# Mutating an antibody Fv against a 2Fe-2S protein

The target is a 2Fe-2S iron-sulfur cluster-binding protein from Photobacterium phosphoreum.

Target sequence: MWQLKIRAVSAFTVIASQAGSEVEFSVRAKQSLLDAIRAQGLRLDSACEIGTCGRCKVTYSGDVDHRDSVLSARERQTYMTPCVSRAKSGVLKLELA

Starting Fv, numbered sequentially along each chain: VH: QVQLVQSGAEVKKPGSSVKVSCEASGVTFSDSGFSWVRQAPGQGLEWMGGIHLYPGVANYAQKFQGRVTITADGLTSTVYMELSRLRSEDTAVYFCARGFYSGGGSGGALDIWGQGTMVTVSA VL: DIQMTQSPSSLSASVGDRVTITCRASQSVYKFLNWYQQKPGKAPSLLIFSASKLLSGVPSRFSGSGSGTDFTLTISSLQPEDFATYYCQQDLRRPYTFGQGTKVEIK

The two are predicted to dock like this:
């Protein structure tokens, strides 16, 4: 019979900085990074939230699965889109406006 | 060729302030992060703070919070560090450095360094 | 703050020797660990980032390993130009602290 495709659990840890403050939090497998950021009380602008406008882009360090359709290869070296993109594994550092 | 050039040596009295400049050339300034690191004579390296040029927000080590201000001017591709209420223990070489991140971005790994600026604080 | 402790504080070695320097973090820094070389009177130079990634232009005799709290810089065959002080640095959490340094002297 058919089987539901079980999404891999891909929780990861974020260390985010904003305005000189630094917070550490987990992002759950079914939680977007954008939503997790906002749940911490951090400010992050967005518009499309589907990865096509780039409004949510942030500076990062770590290994990212880029799922946007707007950033160039050069931009993805510095920026990622929390609305659709996630860490591949481990810890992701973010620097927010 | 990428280069960071800092302002010249300073001799200061206790209680005064110093502002060191760091002019970047040969890099895309707007996509870069910068740090200030100091080194007292015969001592190790001490990270003071940094600035991400997009969106231009500075961050500081707690030890320097309230005494250090880091700013940037995108038109002149220059980063500044101002340290106030100077003491003799602030005598050090002050380096600016560009943050290296897997594509040359905003991490704490510092791949390009200025030549250093000696600041001597003495009565 | 995350404390970074290097070992040894200094060492003497001959040209051609394999040199190993260790760095311990007071808490896990995952792979957010960098290595620098500093020669007297000069600014530091980045050798290794992300624990094991060699910066372009750095000789292949330099290598880094480790994750978590324990890290190692290795020079496979020491050369005369490798006389310097070496620093580790974590860049997981601010302040991005450095180790106290390891001075490598060539006999």
């Amino acid at each position: 019979m058919w089987q539901l495709k079980i999404r891999a659990v891909s929780a990861f840890t974020v260390i985010a900085s904003q305005a000189g403050s630094e917070v550490e939090f987990s992002v759950r497998a079914k939680q977007s990074l954008l939503d997790a950021i906002r749940a911490q009380g951090l400010r992050l602008d967005s518009a499309c939230e589907i990865g096509t406008c780039g409004r949510c882009k942030v500076t990062y360090s770590g290994d990212v699965d880029h799922r946007d359709s707007v950033l160039s290869a050069r931009e993805r070296q510095t920026y990622m889109t929390p609305c659709v993109s996630r860490a591949k594994s481990g810890v992701l550092k973010l620097e927010l406006a | 060729q990428v280069q960071l050039v800092q302002s010249g040596a300073e001799v200061k009295k206790p209680g005064s302030s110093v502002k060191v400049s760091c002019e970047a050339s040969g890099v895309t300034f707007s996509d870069s992060g910068f740090s200030w690191v100091r080194q007292a004579p015969g001592q190790g390296l001490e990270w003071m703070g940094g600035i991400h040029l997009y969106p231009g927000v500075a961050n500081y080590a707690q030890k320097f919070q309230g005494r250090v201000t880091i700013t940037a001017d995108g038109l002149t591709s220059t980063v500044y560090m101002e340290l106030s209420r100077l003491r003799s223990e602030d005598t050090a070489v002050y380096f600016c450095a560009r943050g290296f991140y897997s594509g040359g971005g905003s991490g704490g790994a510092l791949d390009i360094w200025g030549q250093g600026t000696m600041v001597t604080v003495s009565a | 703050d995350i404390q970074m402790t290097q070992s040894p504080s200094s060492l003497s070695a001959s040209v051609g020797d394999r040199v190993t320097i260790t760095c311990r973090a007071s808490q896990s820094v995952y792979k957010f660990l960098n290595w620098y070389q500093q020669k007297p009177g000069k600014a530091p130079s980045l050798l290794i980032f992300s624990a094991s990634k060699l910066l372009s232009g750095v000789p292949s005799r330099f290598s880094g390993s480790g994750s978590g709290t324990d890290f190692t810089l290795t020079i496979s065959s020491l050369q005369p130009e490798d006389f310097a002080t070496y620093y580790c640095q974590q860049d997981l959490r601010r302040p991005y602290t450095f180790g106290q340094g390891t001075k490598v002297e060539i006999k």

All structures and binding effects here are predictions from computer models of the interface, not measurements.

## Light Y30L and D91G

In the starting design, our template, light Tyr30 rests against target Val91, and the backbone of light Asp91 hydrogen-bonds to target Lys93. What happens when they become leucine and glycine?

Predicted binding is much weaker, and the model cannot place the mutant reliably. Glycine may loosen the loop that holds Lys93, but the two mutations cannot be judged separately.

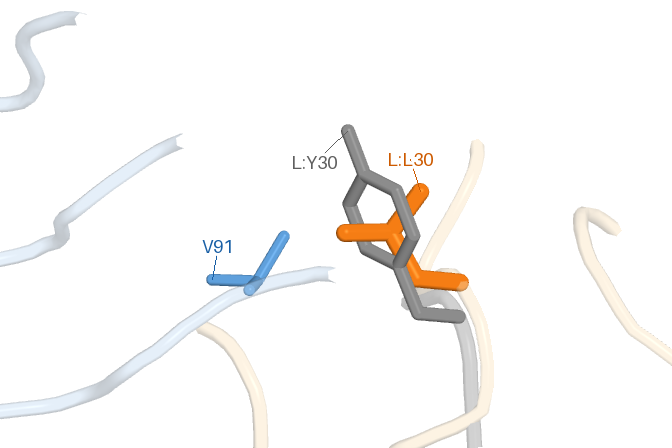
Light Y30L near target Val91, with the old side chain gray, the new one orange and target residues blue. Each close-up shows one of several predicted models, with close polar atoms joined by dashes; only those that persist from model to model count as bonds in the text.

## Light R93Y

Light Arg93 lies against target Ile15 and forms salt bridges with Glu22 and Glu24. Does its charge matter?

The tyrosine mutant scores level with the template, which stays. Tyr93 still covers Ile15 and hydrogen-bonds to Glu24, apparently an adequate substitute for charge pairing.

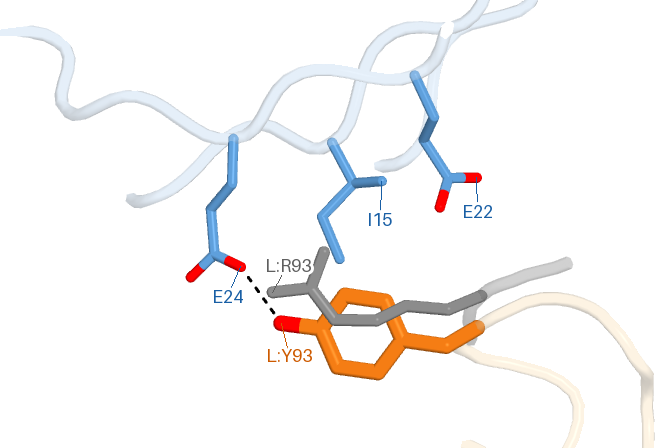
Light R93Y with target Ile15, Glu22 and Glu24.

## Heavy S30R and light L92E

Heavy Ser30 has no lasting target contact, while light Leu92 touches target Ile15 and hydrogen-bonds through its backbone to Lys93. How do charged replacements fare?

This mutant is far less likely to bind, by the model, and has no dependable pose. A carboxylate would suit greasy Ile15 poorly, though the arginine may share the blame.

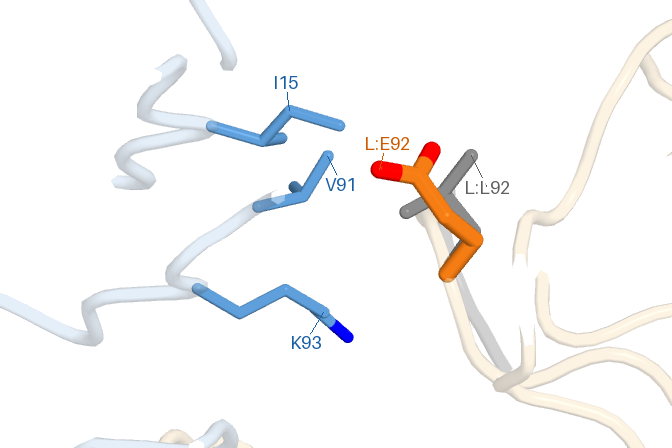
Light L92E laid onto the template's pose, with target Ile15, Val91 and Lys93.

## Light L92H

Can histidine, introduced alone, take over from light Leu92 against target Ile15?

Predicted binding is weaker, again without a trustworthy pose. A flat, polar ring probably fits beside Ile15 less well than leucine, and may disturb the backbone hydrogen bond to Lys93.

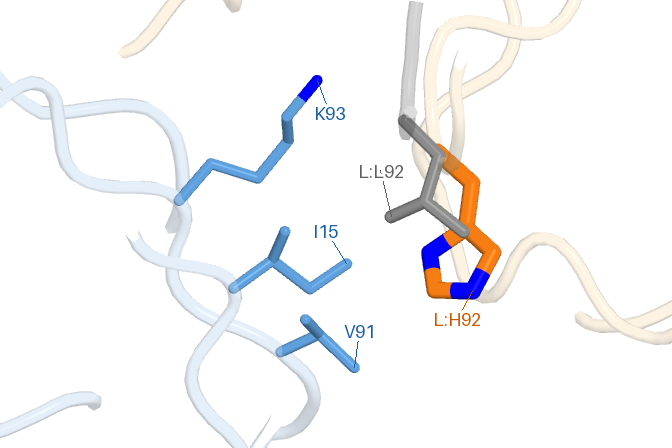
Light L92H with target Ile15, Val91 and Lys93.

## Light Y96H

Light Tyr96 hydrogen-bonds to target Lys93. What does histidine do in its place?

Predicted binding is about the same, so the template stands. His96 keeps the bond, and heavy His52 settles against target Thr59. A ring nitrogen can presumably accept the lysine's hydrogen bond much as the hydroxyl does.

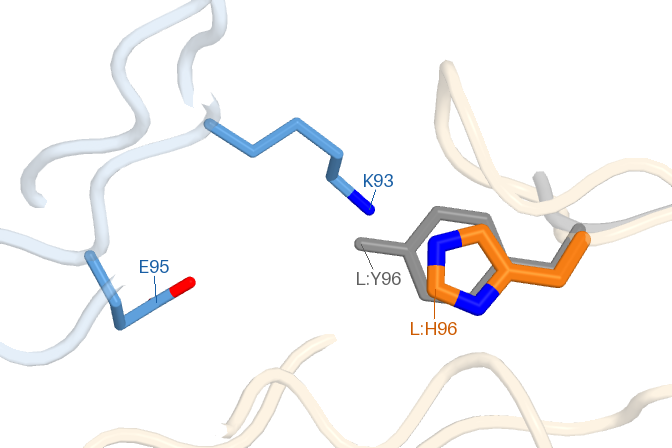
Light Y96H with target Lys93 and Glu95.

## Light F32Y and R94D

Light Phe32 sits against target Ser61, Val91 and Lys93. Light Arg94 hydrogen-bonds to target Ser17 and pairs with Glu95. What follows from adding a hydroxyl to one and reversing the other's charge?

The mutant scores below the template, and its placement is uncertain. Aspartate could repel Glu95, or the hydroxyl could crowd its neighbors; neither effect is isolated.

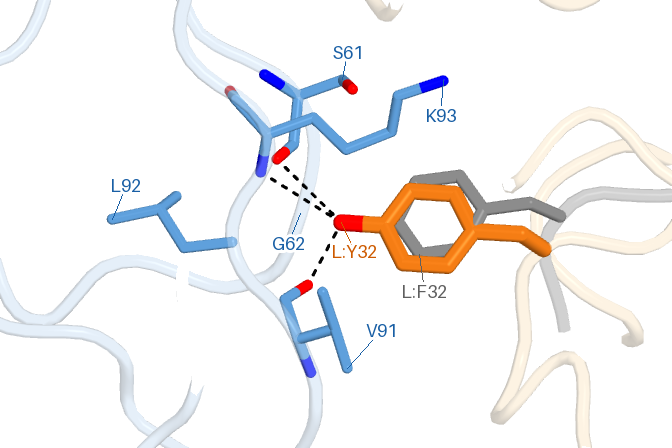
Light F32Y with target Ser61, Val91, Lys93 and nearby residues.

## Heavy Y54L and G107T

Heavy Tyr54 only grazes target Thr59 and Tyr79, and heavy Gly107 makes no steady contact. How do leucine and threonine compare?

Predicted binding is stronger, and this mutant becomes the template. Leu54 has no persistent contact and Thr107 just brushes target Glu95, but heavy Tyr101 now meets target Thr78, and the backbone of heavy Gly105 hydrogen-bonds to target Ser61. The benefit seems indirect, perhaps a resettling of CDR-H3, and could come from either mutation.

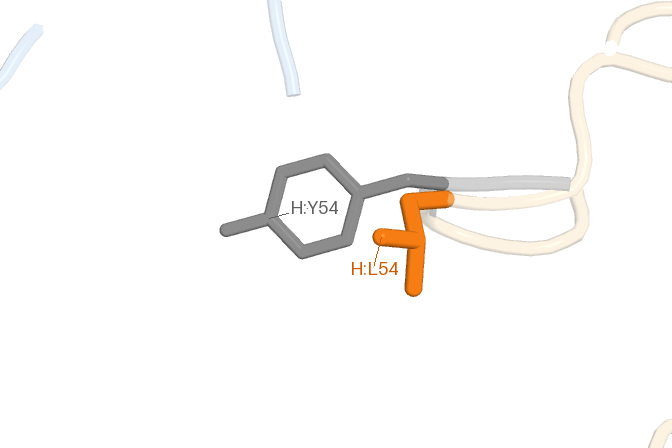
Heavy Y54L, with the old binder laid onto the new pose and no target residue close enough to draw.

## Heavy D31S and light Y30F

Heavy Asp31 skims target Tyr79, and light Tyr30 leans on target Val91. Does removing a charge and a hydroxyl change anything?

The mutant is about as likely to bind, by the model, and is not kept. Ser31 loses an already faint contact, while Phe30 stays on Val91, which presumably has no use for the hydroxyl.

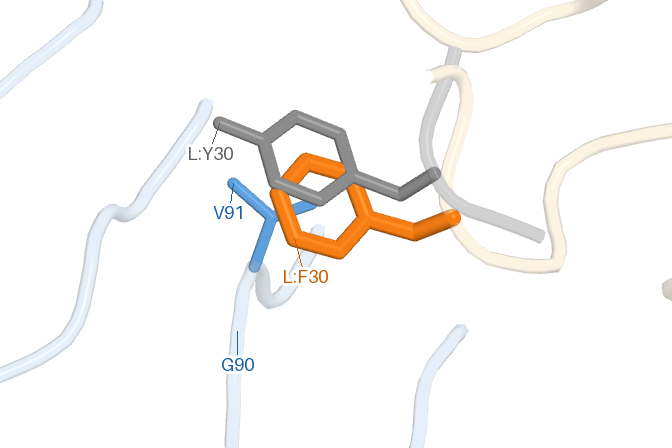
Light Y30F with target Gly90 and Val91.

## Heavy Y101W and T107S

Heavy Tyr101 lies on target Thr59 and Thr78, and heavy Thr107 lightly touches target Glu95. What comes of enlarging the first and trimming the second?

The mutant scores alongside the template, which is retained. Trp101 spreads over target Thr59, Tyr60, Ser61 and Glu95 but leaves Thr78, and Ser107 hydrogen-bonds to Glu95. The added contacts bring no net gain.

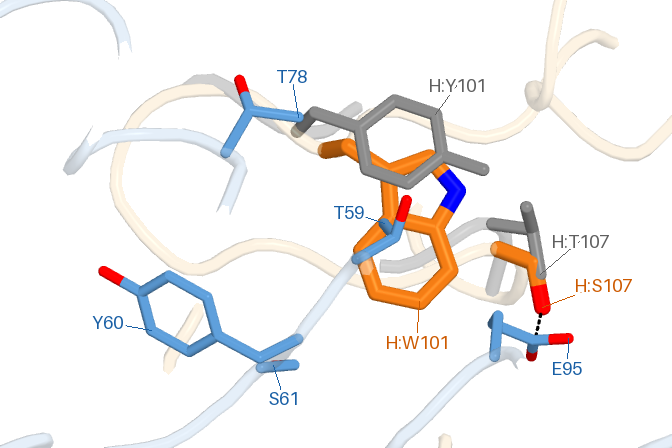
Heavy Y101W and T107S with target Thr59, Tyr60, Ser61, Thr78 and Glu95.

## Heavy Y101Q

Does heavy Tyr101 need a ring to lie against target Thr59 and Thr78?

With glutamine, predicted binding is essentially unchanged, and the template stays. Gln101 only brushes target Thr59, Gln77 and Thr78, suggesting that close packing here contributes little in this template.

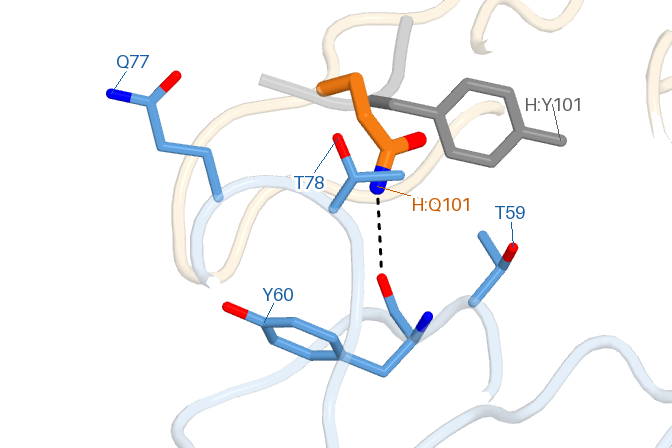
Heavy Y101Q with target Thr59, Tyr60, Gln77 and Thr78.

## Heavy H52F

Heavy His52 makes glancing contact with target Thr59 and Glu95. What does a larger, nonpolar ring do?

The mutant scores about even with the template and is set aside. Phe52 presses more closely on both residues, but covering polar groups without hydrogen-bonding to them may cancel the benefit.

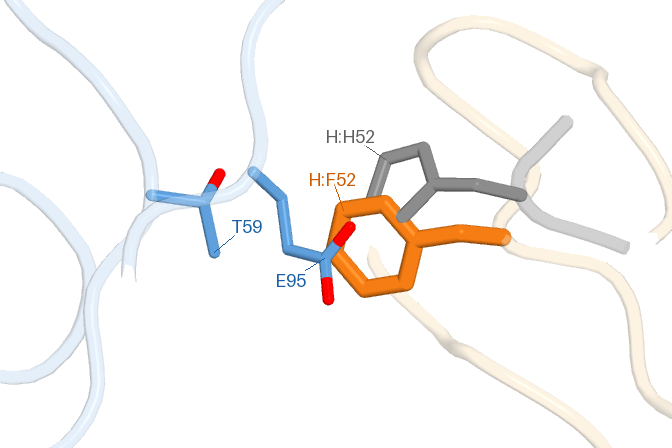
Heavy H52F with target Thr59 and Glu95.

## Heavy G99I

Heavy Gly99, at the base of CDR-H3, has no stable contact with the target. What is the effect of isoleucine here?

Predicted binding is much stronger, making this mutant the new template. Ile99 has no stable contact either. However, heavy Asp31 now packs against target Tyr79, heavy His52 against target Thr59 and heavy Leu54 against target Lys57, while light Phe32 leaves target Ser61. Replacing flexible glycine with a branched side chain may brace the heavy loops from within.

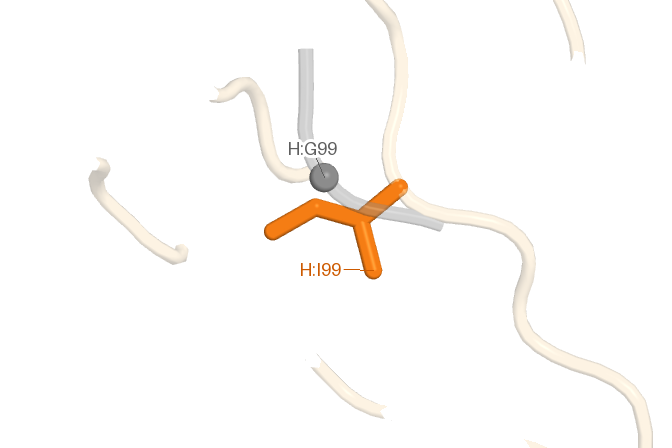
Heavy G99I, with no target residue close enough to draw.

## Light Y30E

Light Tyr30 still rests on target Val91. How does glutamate fare there?

Predicted binding holds roughly steady, and the template is unchanged. Glu30 still touches Val91, probably through its methylene groups. Heavy Thr107 loses a hydrogen bond to target Lys93, and light Arg93 its salt bridge to target Glu22, at no evident cost.

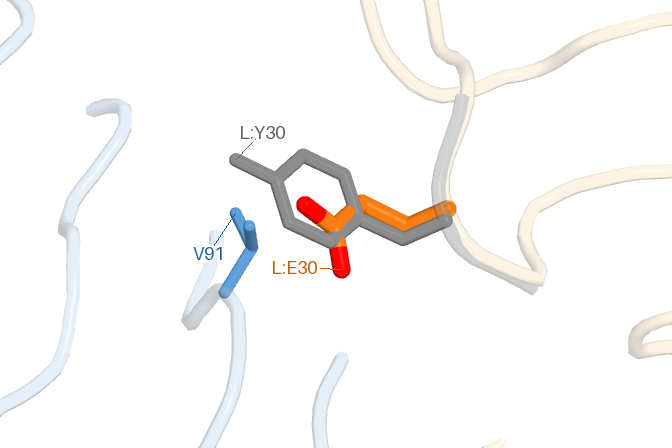
Light Y30E with target Val91.

## Heavy H52F with heavy Ile99 in place

Heavy His52 now sits firmly against target Thr59 and Glu95. What does phenylalanine do in this setting?

The mutant scores far below the template. Phe52 keeps those contacts, and heavy Ser106 gains a backbone hydrogen bond to target Ser61. But heavy Leu54 leaves target Lys57, heavy Tyr101 leaves target Thr59, and heavy Gly103 loses its backbone bond with target Gln77. The snugger interface may no longer have room for a ring that was harmless before.

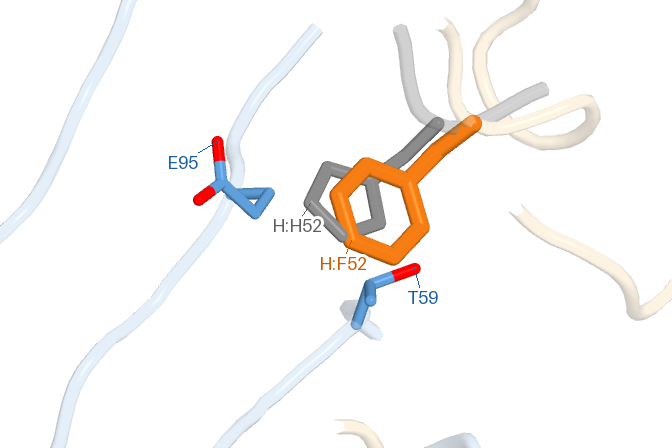
Heavy H52F with target Thr59 and Glu95.

## Light Y96F

Light Tyr96 hydrogen-bonds to target Lys93. What happens without its hydroxyl?

The mutant is less likely to bind, by the model. Phe96 hardly reaches Lys93, and light Arg93 parts from target Glu22. Since histidine kept the bond and was tolerated in an earlier template, this position probably needs a hydrogen-bond acceptor.

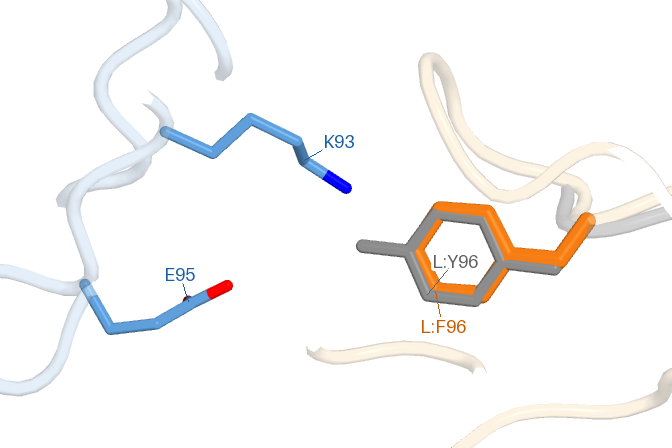
Light Y96F with target Lys93 and Glu95.

## Heavy N59H and T107D

Heavy Asn59 grazes target Ser17, Gly20 and Glu95. Heavy Thr107 now touches target Ser61, bonds to it through the backbone, and hydrogen-bonds to Lys93. How do histidine and aspartate compare?

Predicted binding is far weaker. His59 touches and hydrogen-bonds to Glu95, while Asp107 forms a salt bridge with Lys93 but sits near the like charge of Glu95. Heavy Ser106 gains a bond to Lys93 and light Phe32 regains Ser61, yet heavy Asp31, His52 and Leu54 lose their packing on target Tyr79, Thr59 and Lys57. Repulsion or crowding near Glu95 may be responsible, so either mutation could be at fault.

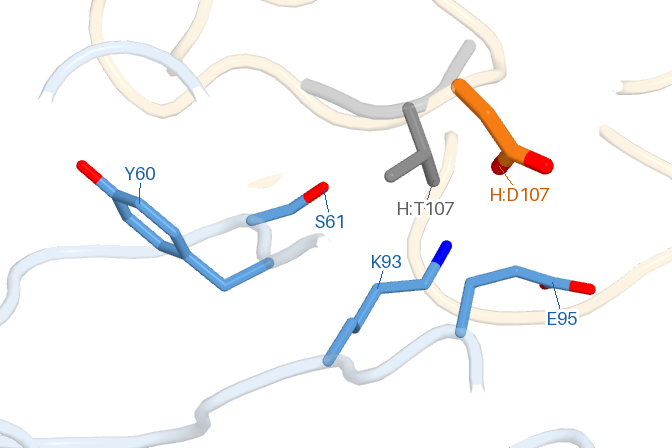
Heavy T107D with target Tyr60, Ser61, Lys93 and Glu95.

## Heavy H52R

Heavy His52 lies against target Thr59 and acidic Glu95. What does arginine bring?

The mutant is much less likely to bind, by the model. Arg52 forms a salt bridge with Glu95 but leaves Thr59, and heavy Ser106 gains a backbone bond to target Ser61. Heavy Leu54 loses target Lys57 and its backbone bond to Thr59, and heavy Asp31 comes off target Tyr79. As with phenylalanine, extra bulk seems to displace the neighbors.

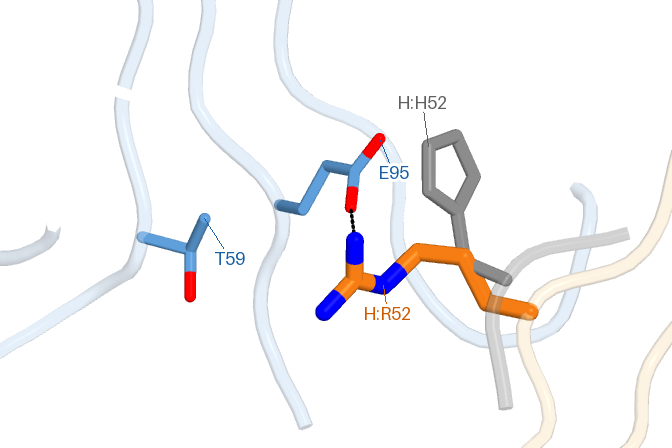
Heavy H52R with target Thr59 and Glu95, the old binder laid onto the new pose.

## Heavy S106H and light Y30N

Heavy Ser106 just reaches target Ser61, and light Tyr30 contacts target Val91. What do histidine and asparagine change?

The mutant scores below the template. His106 only skims target Tyr60 and Ser61, and Asn30 stays on Val91. Light Phe32 regains Ser61, while light Arg93 loses target Glu22, a loss tolerated before. These contacts do not explain the drop or show which mutation causes it.

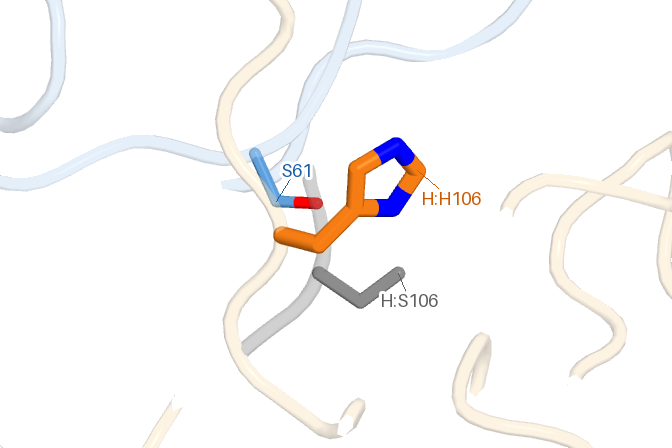
Heavy S106H with target Ser61.

## The resulting design

The best design carries heavy Y54L, G99I and G107T, with the light chain unchanged. Its predicted binding is much stronger than the starting design's, and the modelled interface is moderately confident.

Final sequence: VH: QVQLVQSGAEVKKPGSSVKVSCEASGVTFSDSGFSWVRQAPGQGLEWMGGIHLLPGVANYAQKFQGRVTITADGLTSTVYMELSRLRSEDTAVYFCARIFYSGGGSTGALDIWGQGTMVTVSA VL: DIQMTQSPSSLSASVGDRVTITCRASQSVYKFLNWYQQKPGKAPSLLIFSASKLLSGVPSRFSGSGSGTDFTLTISSLQPEDFATYYCQQDLRRPYTFGQGTKVEIK

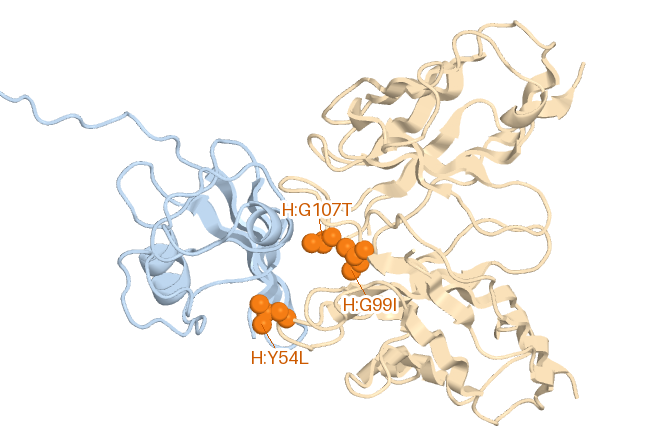
The whole final complex, with the target pale blue, the binder pale orange and side chains that differ from the start as orange spheres.

## What the target wants

The predictions favor a light chain gathered around target Lys93, with backbone hydrogen bonds from light Asp91 and Leu92 and an acceptor at light position 96. Nonpolar light Leu92 suits target Ile15. Light Phe32 on target Val91 and Lys93, and light Arg94 by target Glu22 and Glu95, are sensible to keep, though neither is tested alone. Light positions 30 and 93 are more forgiving, accepting glutamate and tyrosine respectively.

On the heavy chain, the predictions favor isoleucine over glycine at position 99, apparently as internal support. Compact heavy His52 fits against target Thr59 and Glu95, with heavy Leu54 on target Lys57 and Tyr79, heavy Asp31 on Tyr79, and small, uncharged heavy Thr107 by target Ser61 and Lys93.

They disfavor polar replacements for light Leu92, loss of the acceptor at light position 96, and bulkier residues at heavy position 52 once Ile99 is present. New salt bridges do not rescue mutants that pull the heavy loops away from the target's Lys57, Thr59 and Tyr79.